# Side-chain changes in an antibody against NATD1

An arginine in a loop of the target, protein NATD1 from Lampyrinae, met both chains of the starting antibody Fv. All structures and outcomes here are computational: each effect on binding was computed from a modelled interface, not measured in an experiment.

Target sequence: MSKPYFTRYFTYFNNPLRLVGSTKIFRSFSRSQSKINELQDQPERKILSLQLDERNIATVQYERNGDTVDLIHSEIPSELQGKGYGHILAQKTFDYIVENNLRMKITCEFLQKVFEKNKSKYGKYVA

Starting design: VH: QVQLQQSGPGLVKPSQTLSLTCTVAGGSISSGSFGWSWIRQPAGKGLEWIGRIFYSGSTYYNPSLKSRVTISVDTSKNQFSLRLSSVTAEDTAVYYCARIQFISRTGAFLLDVWGKGTTVTVSS VL: AIRMTQSPSSLSASVGDRVTITCQASQDIDIFLNWYQQKPGKAPKLLIYVTSILQTGVPSRFSGSGFGTDFTFTISSLQPEDIATYYCQQTFSYPFTFGQGTKLEIK

Predicted complex (target, then binder):
């Protein structure tokens, strides 16, 4: 028995929602621990997401044209800012580009700042 | 508070290009967390989402209209615009602009601020 | 594109009644479903996003629930000012499509 995707997202968001757990259910879980720090690509929504803990995700909004990905905007939940999660998000995003043999444009200012510090590793993947 | 102010002609002849503009007041069009969209509604009918643009210039258009639609942004004027080419009477509708808010905590998109609408009639 | 089907297309109810409108998606949209209210001659107004979160300033008599393909919008005690057409919208995937609307009238 597995919990629907809805329950998982609701549990991981830092928003006081009523639990609509219906009931018998069960698979409460996908275990959130098994997904923490794993970057997920949601191409229908044009978002890369990173589960930071049970309640929080970090995101990169993007547009893809062929093998070039424009990294438009990134965001860390406000209560988790200043704790290094932005750098983790950036590195996992760049690794995703590398691992999938893609090219990137870096429109997001924060991602650009992290890229500048890591040019030797990621520079040849910039379009 | 952010408001969207619509402008553009209400009458367009068949085969011409419909052109509408939406000005963002009380906020900046250049925020990376917002998208800027157009929606239309024929009289007495439902809403059809046309497309959106981010301040970076990145667009997405509804496939039902994509060959005829262009959405653009002018950050210096705090404006975004809709052009719909080769119009027919079937394009007669009220056209709305709306802001798309992205809420990263939930991963949600929502249309939280709307313009008042511009009635466009396509007629000889 | 994901089709959104609302039921009923129109309804009449009395002040104080509980009103329920449903919205069905042609494929799984998770929780990414919004509800809008449109009064005659006006632009739509966001009421509910992410299935069940009320927008700031929206009265607590409005609520939403659902997951996947089946969603419900409820007014717990209908008020005269709730006369409007109500639209659901999915924002799971582009293009962000709306339901066809439900026109609500007071008897």
């Amino acid at each position: 028995m597995s919990k629907p995707y809805f329950t998982r997202y609701f549990t991981y968001f830092n928003n006081p929602l009523r639990l609509v757990g219906s009931t018998k259910i069960f698979r409460s879980f996908s275990r959130s621990q098994s997904k923490i720090n794993e970057l997920q690509d949601q191409p229908e929504r044009k978002i890369l997401s990173l589960q930071l803990d049970e309640r929080n995700i970090a995101t990169v909004q993007y547009e893809r044209n062929g093998d070039t990905v424009d990294l438009i905007h990134s965001e860390i939940p406000s209560e988790l800012q200043g704790k290094g999660y932005g750098h983790i998000l950036a590195q996992k995003t760049f690794d995703y580009i590398v691992e999938n043999n893609l090219r990137m444009k870096i429109t997001c200012e924060f991602l650009q700042k992290v890229f500048e510090k890591n040019k030797s590793k990621y520079g040849k993947y910039v379009a | 508070q952010v408001q969207l102010q619509q402008s553009g002609p209400g009458l367009v002849k068949p085969s011409q290009t419909l052109s509408l503009t939406c000005t963002v007041a009380g906020g900046s069009i250049s925020s990376g967390s917002f998208g800027w969209s157009w929606i239309r509604q024929p009289a007495g009918k439902g809403l059809e989402w046309i497309g959106r643009i981010f301040y970076s210039g990145s667009t997405y258009y509804n496939p039902s209209l994509k060959s005829r639609v262009t959405i653009s942004v002018d950050t210096s004027k705090n404006q975004f615009s809709l052009r719909l080419s080769s119009v027919t009477a079937e394009d007669t509708a009220v056209y709305y602009c709306a802001r798309i808010q992205f809420i990263s905590r939930t991963g949600a998109f929502l249309l939280d601020v709307w313009g008042k609408g511009t009635t466009v009639t396509v007629s000889s | 594109a994901i089709r959104m089907t609302q039921s009923p297309s129109s309804l009449s109810a009395s002040v104080g009644d509980r009103v329920t409108i449903t919205c069905q998606a042609s494929q799984d949209i998770d929780i990414f479903l919004n509800w809008y209210q449109q009064k005659p001659g006006k632009a739509p107004k966001l009421l509910i996003y992410v299935t069940s979160i009320l927008q700031t300033g929206v009265p607590s008599r409005f609520s939403g629930s659902g997951f996947g393909t089946d969603f419900t919008f409820t007014i717990s005690s209908l008020q005269p000012e709730d006369i409007a057409t109500y639209y659901c919208q999915q924002t799971f995937s582009y293009p962000f499509t709306f339901g066809q609307g439900t026109k609500l009238e007071i008897k």

Numbering is sequential along each chain. That arginine, target Arg45, made hydrogen bonds to the backbones of heavy-chain Gly107 and light-chain Phe92, and lay against light-chain Phe32. The heavy-chain loops also covered the target's strands and formed salt bridges to its Glu63 and Glu79.

Round 1. Light-chain p.Ser93Thr was expected to hurt binding. This CDR-L3 serine had rested against target Glu44. Threonine adds a methyl branch near the backbone, but the variant could not be placed reliably, so the cause remained unclear. The starting design stayed the current lead.

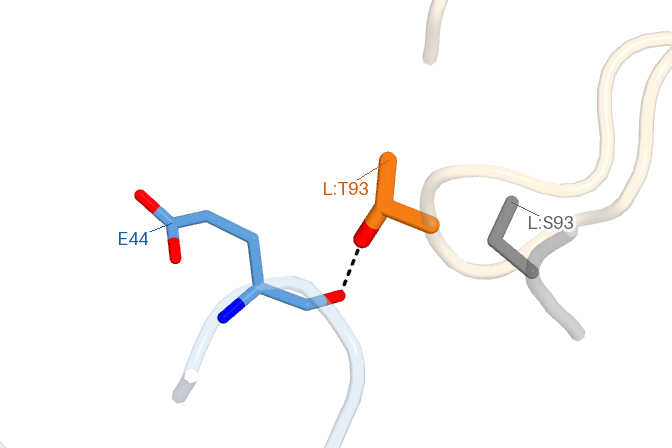
Light-chain p.Ser93Thr beside target Glu44, with the old side chain gray, the new one orange and the target blue. These views use one predicted model apiece and draw its polar contacts as dashes; the discussion ignores those that don't recur across predictions.

Round 2. Light-chain p.Ile31Arg, in CDR-L1, was predicted to be very helpful and was carried forward. Neither side chain held a steady target contact, so the benefit was probably indirect. The pose shifted: heavy-chain Ser56 reached target Thr107, heavy-chain Ser104 hydrogen-bonded to the backbone of target Ile57, and heavy-chain Phe109 moved from target Ile47 to Arg45. Some CDR-L3 packing was lost.

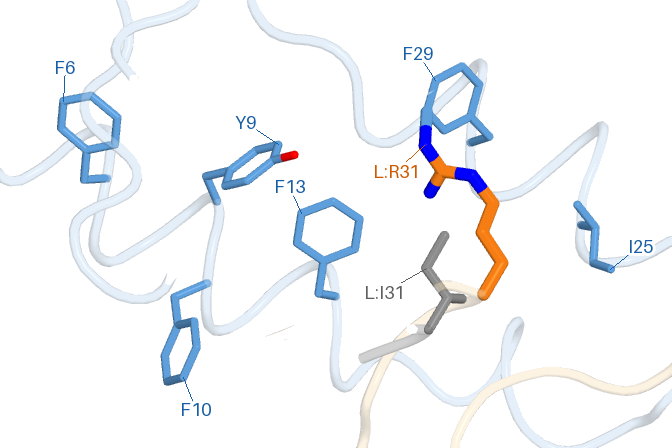
Light-chain p.Ile31Arg with target Phe6, Tyr9, Phe10, Phe13, Ile25 and Phe29.

Round 3. At the same position, light-chain p.Arg31Trp was predicted to be harmful. In an altered pose, the indole lay against target Tyr9, Thr11 and Pro16, where arginine had lacked a steady partner. These added contacts did not explain the setback, and arginine stayed.

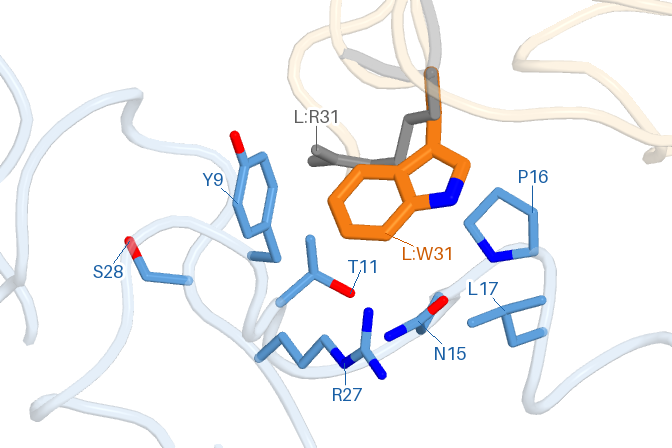
Light-chain p.Arg31Trp with target Tyr9, Thr11 and Pro16, the old binder overlaid on the new pose.

Round 4. Heavy-chain p.Tyr60Ser was expected to help greatly, and the variant became the current lead. The CDR-H2 tyrosine had leaned on target Lys46, whereas serine hydrogen-bonded to it. A small polar group may have suited the lysine better than a bulky ring. The accompanying shift returned light-chain Ser93 to target Glu44, although it also brought heavy-chain Arg52 near the like charge of target Lys46.

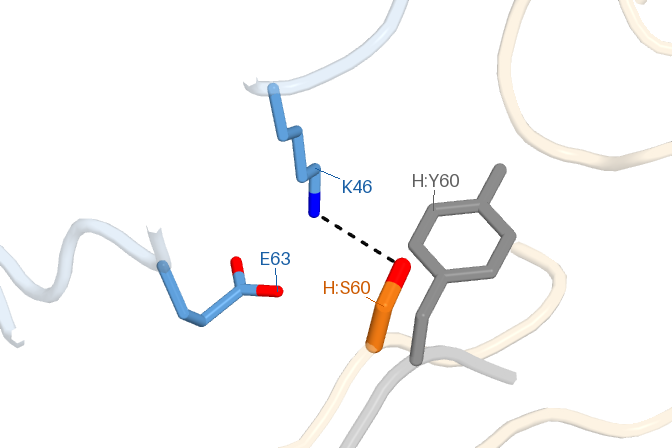
Heavy-chain p.Tyr60Ser with target Lys46 and Glu63.

Round 5. In CDR-H3, heavy-chain p.Arg105Tyr was predicted to be very harmful and was dropped. Arginine had formed a salt bridge with Glu79 in a target helix. Neutral tyrosine cannot supply that charge pairing, a plausible cause, though the variant gave no dependable pose to inspect.

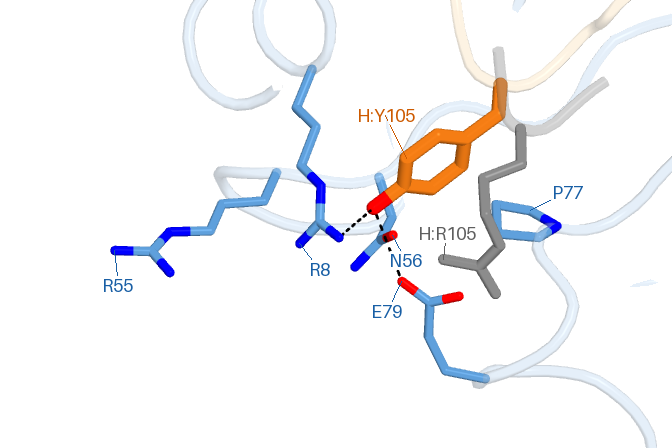
Heavy-chain p.Arg105Tyr with target Asn56, Pro77 and Glu79.

Round 6. Heavy-chain p.Ser33Glu was expected neither to help nor to hurt. Both residues sat against target His73 from CDR-H1. The longer, acidic side chain apparently fitted without finding a charged partner, and the current lead kept serine.

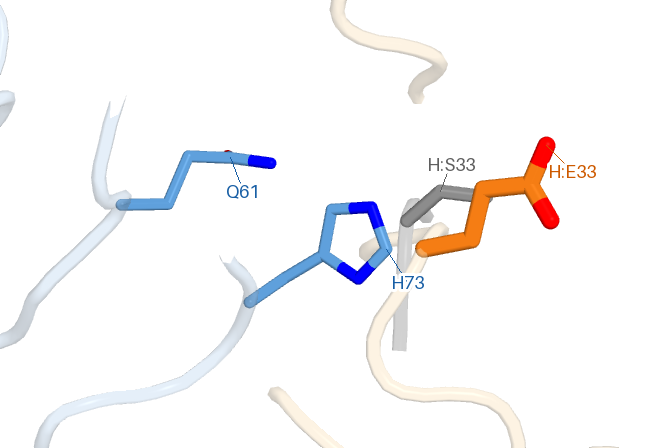
Heavy-chain p.Ser33Glu with target Gln61 and His73.

Round 7. Heavy-chain p.Phe54His, predicted to be harmless but no improvement, was not adopted. The pose moved, yet histidine covered target Ile72 as the CDR-H2 phenylalanine had. Either flat ring seemed adequate for this hydrophobic strand residue.

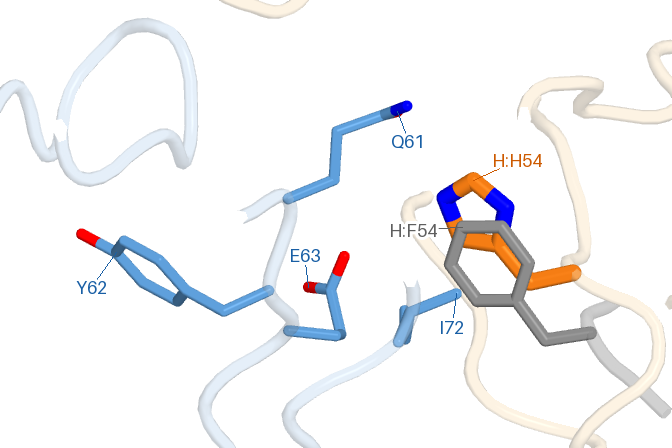
Heavy-chain p.Phe54His with target Gln61, Tyr62, Glu63 and Ile72.

Round 8. Heavy-chain p.Phe102Lys was expected to hurt severely. The CDR-H3 phenylalanine had spanned Ile47, Thr59 and Gln61 on the target's strands, and no trustworthy placement emerged with lysine. A flexible, charged chain was probably a poor substitute for a broad nonpolar ring. Phenylalanine remained.

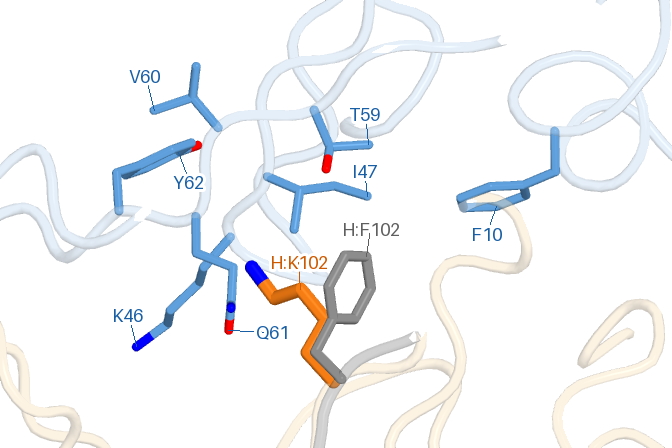
Heavy-chain p.Phe102Lys with target Ile47, Thr59 and Gln61, the variant overlaid on the earlier pose.

Round 9. Heavy-chain p.Gly107Leu was predicted to be helpful and entered the current lead. Leucine kept glycine's backbone hydrogen bond to target Arg45 and added no steady contact of its own. As the pose adjusted, heavy-chain Phe109 regained target Ile47, while light-chain Phe92 lost its backbone bond to target Arg45. Replacing flexible glycine may have steadied CDR-H3.

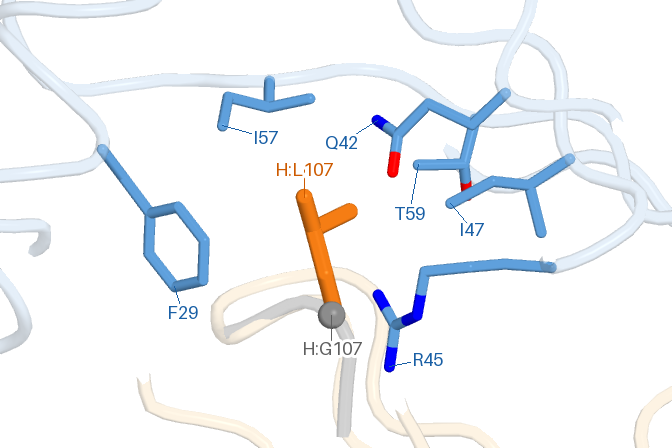
Heavy-chain p.Gly107Leu with target Arg45 and Ile47, the old binder overlaid on the new pose.

Round 10. Next door, heavy-chain p.Thr106Trp was expected to make little difference. Threonine had rested on target Phe26, while tryptophan, in a shifted pose, only grazed target Asn14 and Asn15. The original contact therefore seemed dispensable, but with nothing gained, threonine stayed.

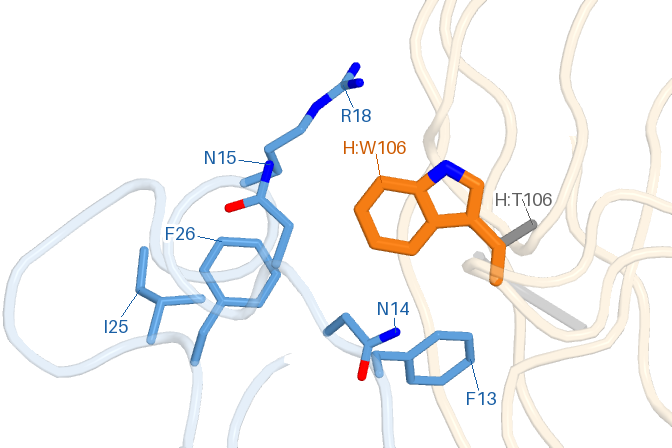
Heavy-chain p.Thr106Trp with target Asn14, Asn15 and Phe26.

Round 11. Heavy-chain p.Leu107Phe was predicted to be merely harmless, so leucine was retained. The backbone bond to target Arg45 persisted, and the ring reached target Phe10, Gln42, Ser49, Ile57 and Thr59, while contacts elsewhere came and went with the pose. Extra packing without extra benefit fitted the idea that replacing glycine was what mattered.

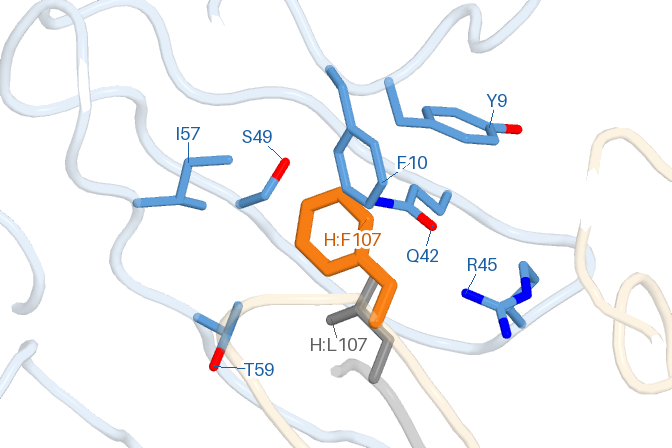
Heavy-chain p.Leu107Phe with target Phe10, Gln42, Arg45, Ser49, Ile57 and Thr59.

Round 12. In CDR-H2, heavy-chain p.Ser58Gly was expected to hurt and was set aside. Serine had nestled against target Glu63 and Asp70, hydrogen-bonding to the latter, whereas glycine only brushed Glu63. The pose slid, and heavy-chain Ser33 and Ser56 lost backbone bonds to target Gln61 and Lys105, respectively. A new bond from heavy-chain Arg105 to target Asn56 apparently did not compensate.

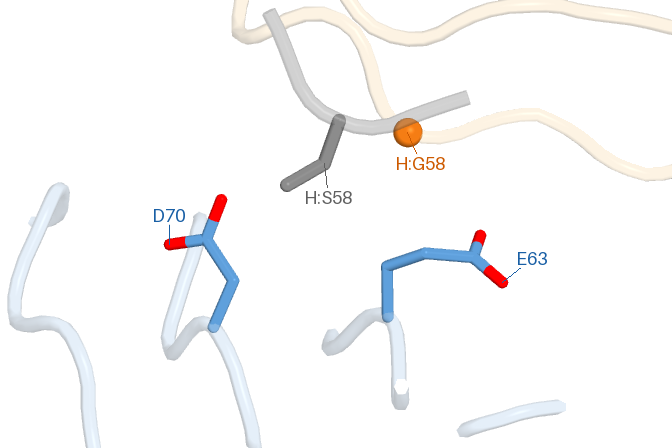
Heavy-chain p.Ser58Gly with target Glu63 and Asp70.

Round 13. Heavy-chain p.Arg52Tyr was predicted to be harmful. The CDR-H2 arginine had formed a salt bridge with target Glu63 while sitting near positively charged target Lys46. Tyrosine hydrogen-bonded to both and removed the like-charge pairing, but the salt bridge was seemingly worth more. The current lead kept arginine.

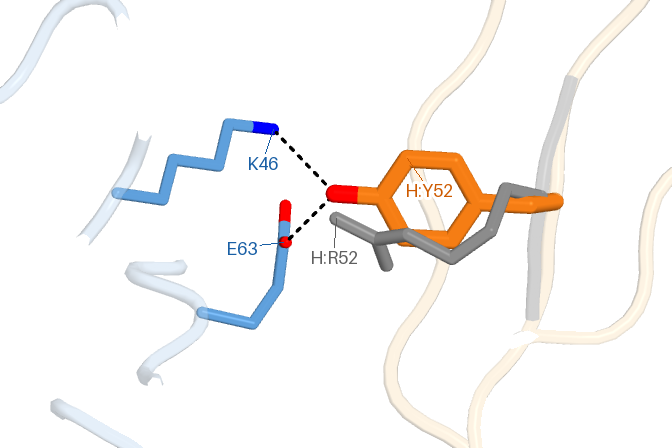
Heavy-chain p.Arg52Tyr with target Lys46 and Glu63.

Round 14. Light-chain p.Asp30Gln was predicted to be neutral and was not kept. It removed a negative charge from CDR-L1, but neither residue engaged the target consistently, which probably left little to gain or lose.

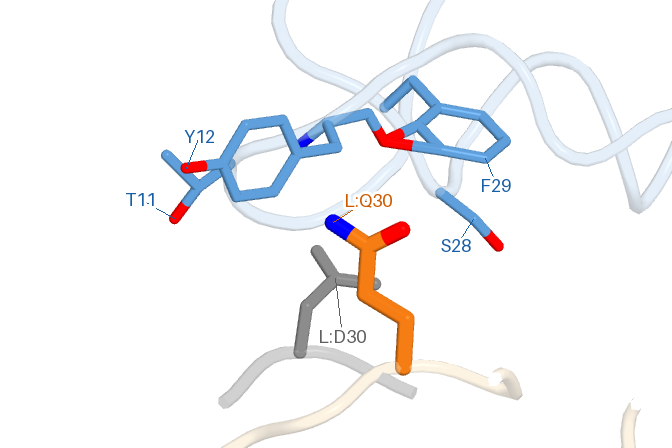
Light-chain p.Asp30Gln with target Thr11, Tyr12, Ser28 and Phe29.

Round 15. Heavy-chain p.Tyr55Glu was expected to hurt greatly and was discarded. The CDR-H2 tyrosine had lain against target Thr107, while glutamate found no lasting partner. The pose moved, and the losses included the hydrogen bond from heavy-chain Ser56 to target Asp70. Removing the ring and adding negative charge to a loop facing acidic residues may both have contributed.

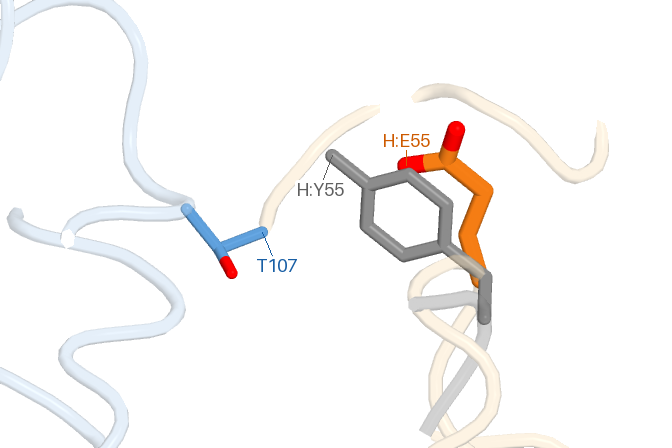
Heavy-chain p.Tyr55Glu with target Thr107.

Round 16. Light-chain p.Tyr94Asn was predicted to be harmless, without displacing the current lead. The CDR-L3 tyrosine had covered target Arg45 and Lys46 and shared a backbone-to-backbone hydrogen bond with target Glu44. Asparagine only skimmed Glu44 and Lys46. In the shifted pose, however, light-chain Phe92 recovered its packing and backbone bond with target Arg45, perhaps offsetting the loss.

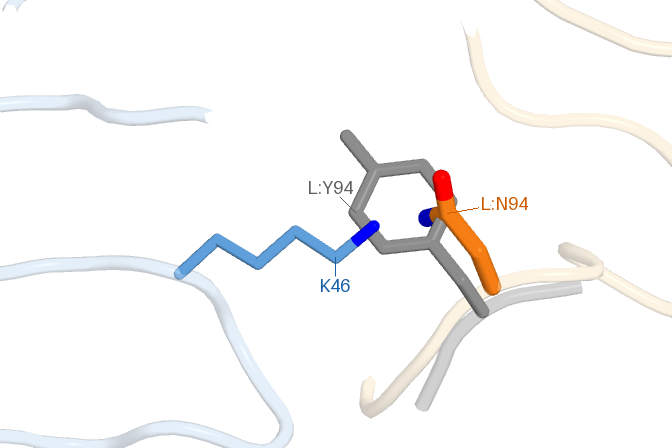
Light-chain p.Tyr94Asn with target Lys46, the old binder overlaid on the new pose.

The best design overall carried light-chain p.Ile31Arg + heavy-chain p.Tyr60Ser + heavy-chain p.Gly107Leu. It was predicted to bind far better than the start, and its interface was modelled with confidence.

Final design: VH: QVQLQQSGPGLVKPSQTLSLTCTVAGGSISSGSFGWSWIRQPAGKGLEWIGRIFYSGSTSYNPSLKSRVTISVDTSKNQFSLRLSSVTAEDTAVYYCARIQFISRTLAFLLDVWGKGTTVTVSS VL: AIRMTQSPSSLSASVGDRVTITCQASQDIDRFLNWYQQKPGKAPKLLIYVTSILQTGVPSRFSGSGFGTDFTFTISSLQPEDIATYYCQQTFSYPFTFGQGTKLEIK

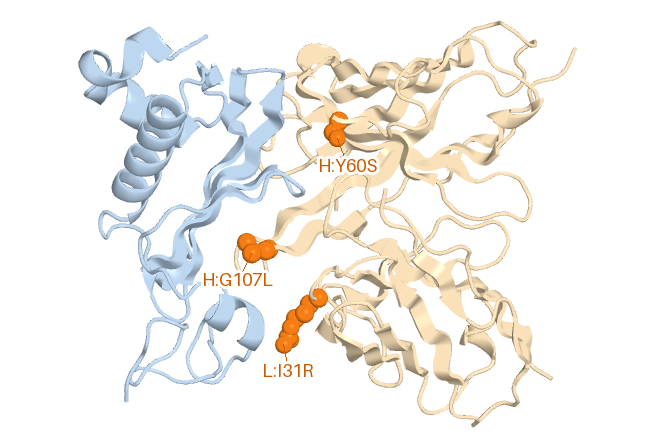
The final complex, with the target pale blue, the binder pale orange and the changed side chains as orange spheres.

Against this target, the predictions favored an interface carried mainly by CDR-H2 and CDR-H3. They favored arginines at heavy-chain 52 and 105 for target Glu63 and Glu79, an aromatic ring at heavy-chain 102 across the strands, and another at heavy-chain 55 against target Thr107. Small hydrogen-bonding serines suited heavy-chain 58 and 60, facing target Asp70 and Lys46. Leucine or phenylalanine was preferred to glycine at heavy-chain 107, whose backbone held target Arg45. Arginine was preferred at light-chain 31, though no direct contact explained why.

Heavy-chain 33, 54 and 106 and light-chain 30 and 94 each tolerated the one change tried. The predictions argued against giving up either salt bridge, putting charges in place of the rings at heavy-chain 55 and 102, and introducing glycine at heavy-chain 58, tryptophan at light-chain 31 or threonine at light-chain 93.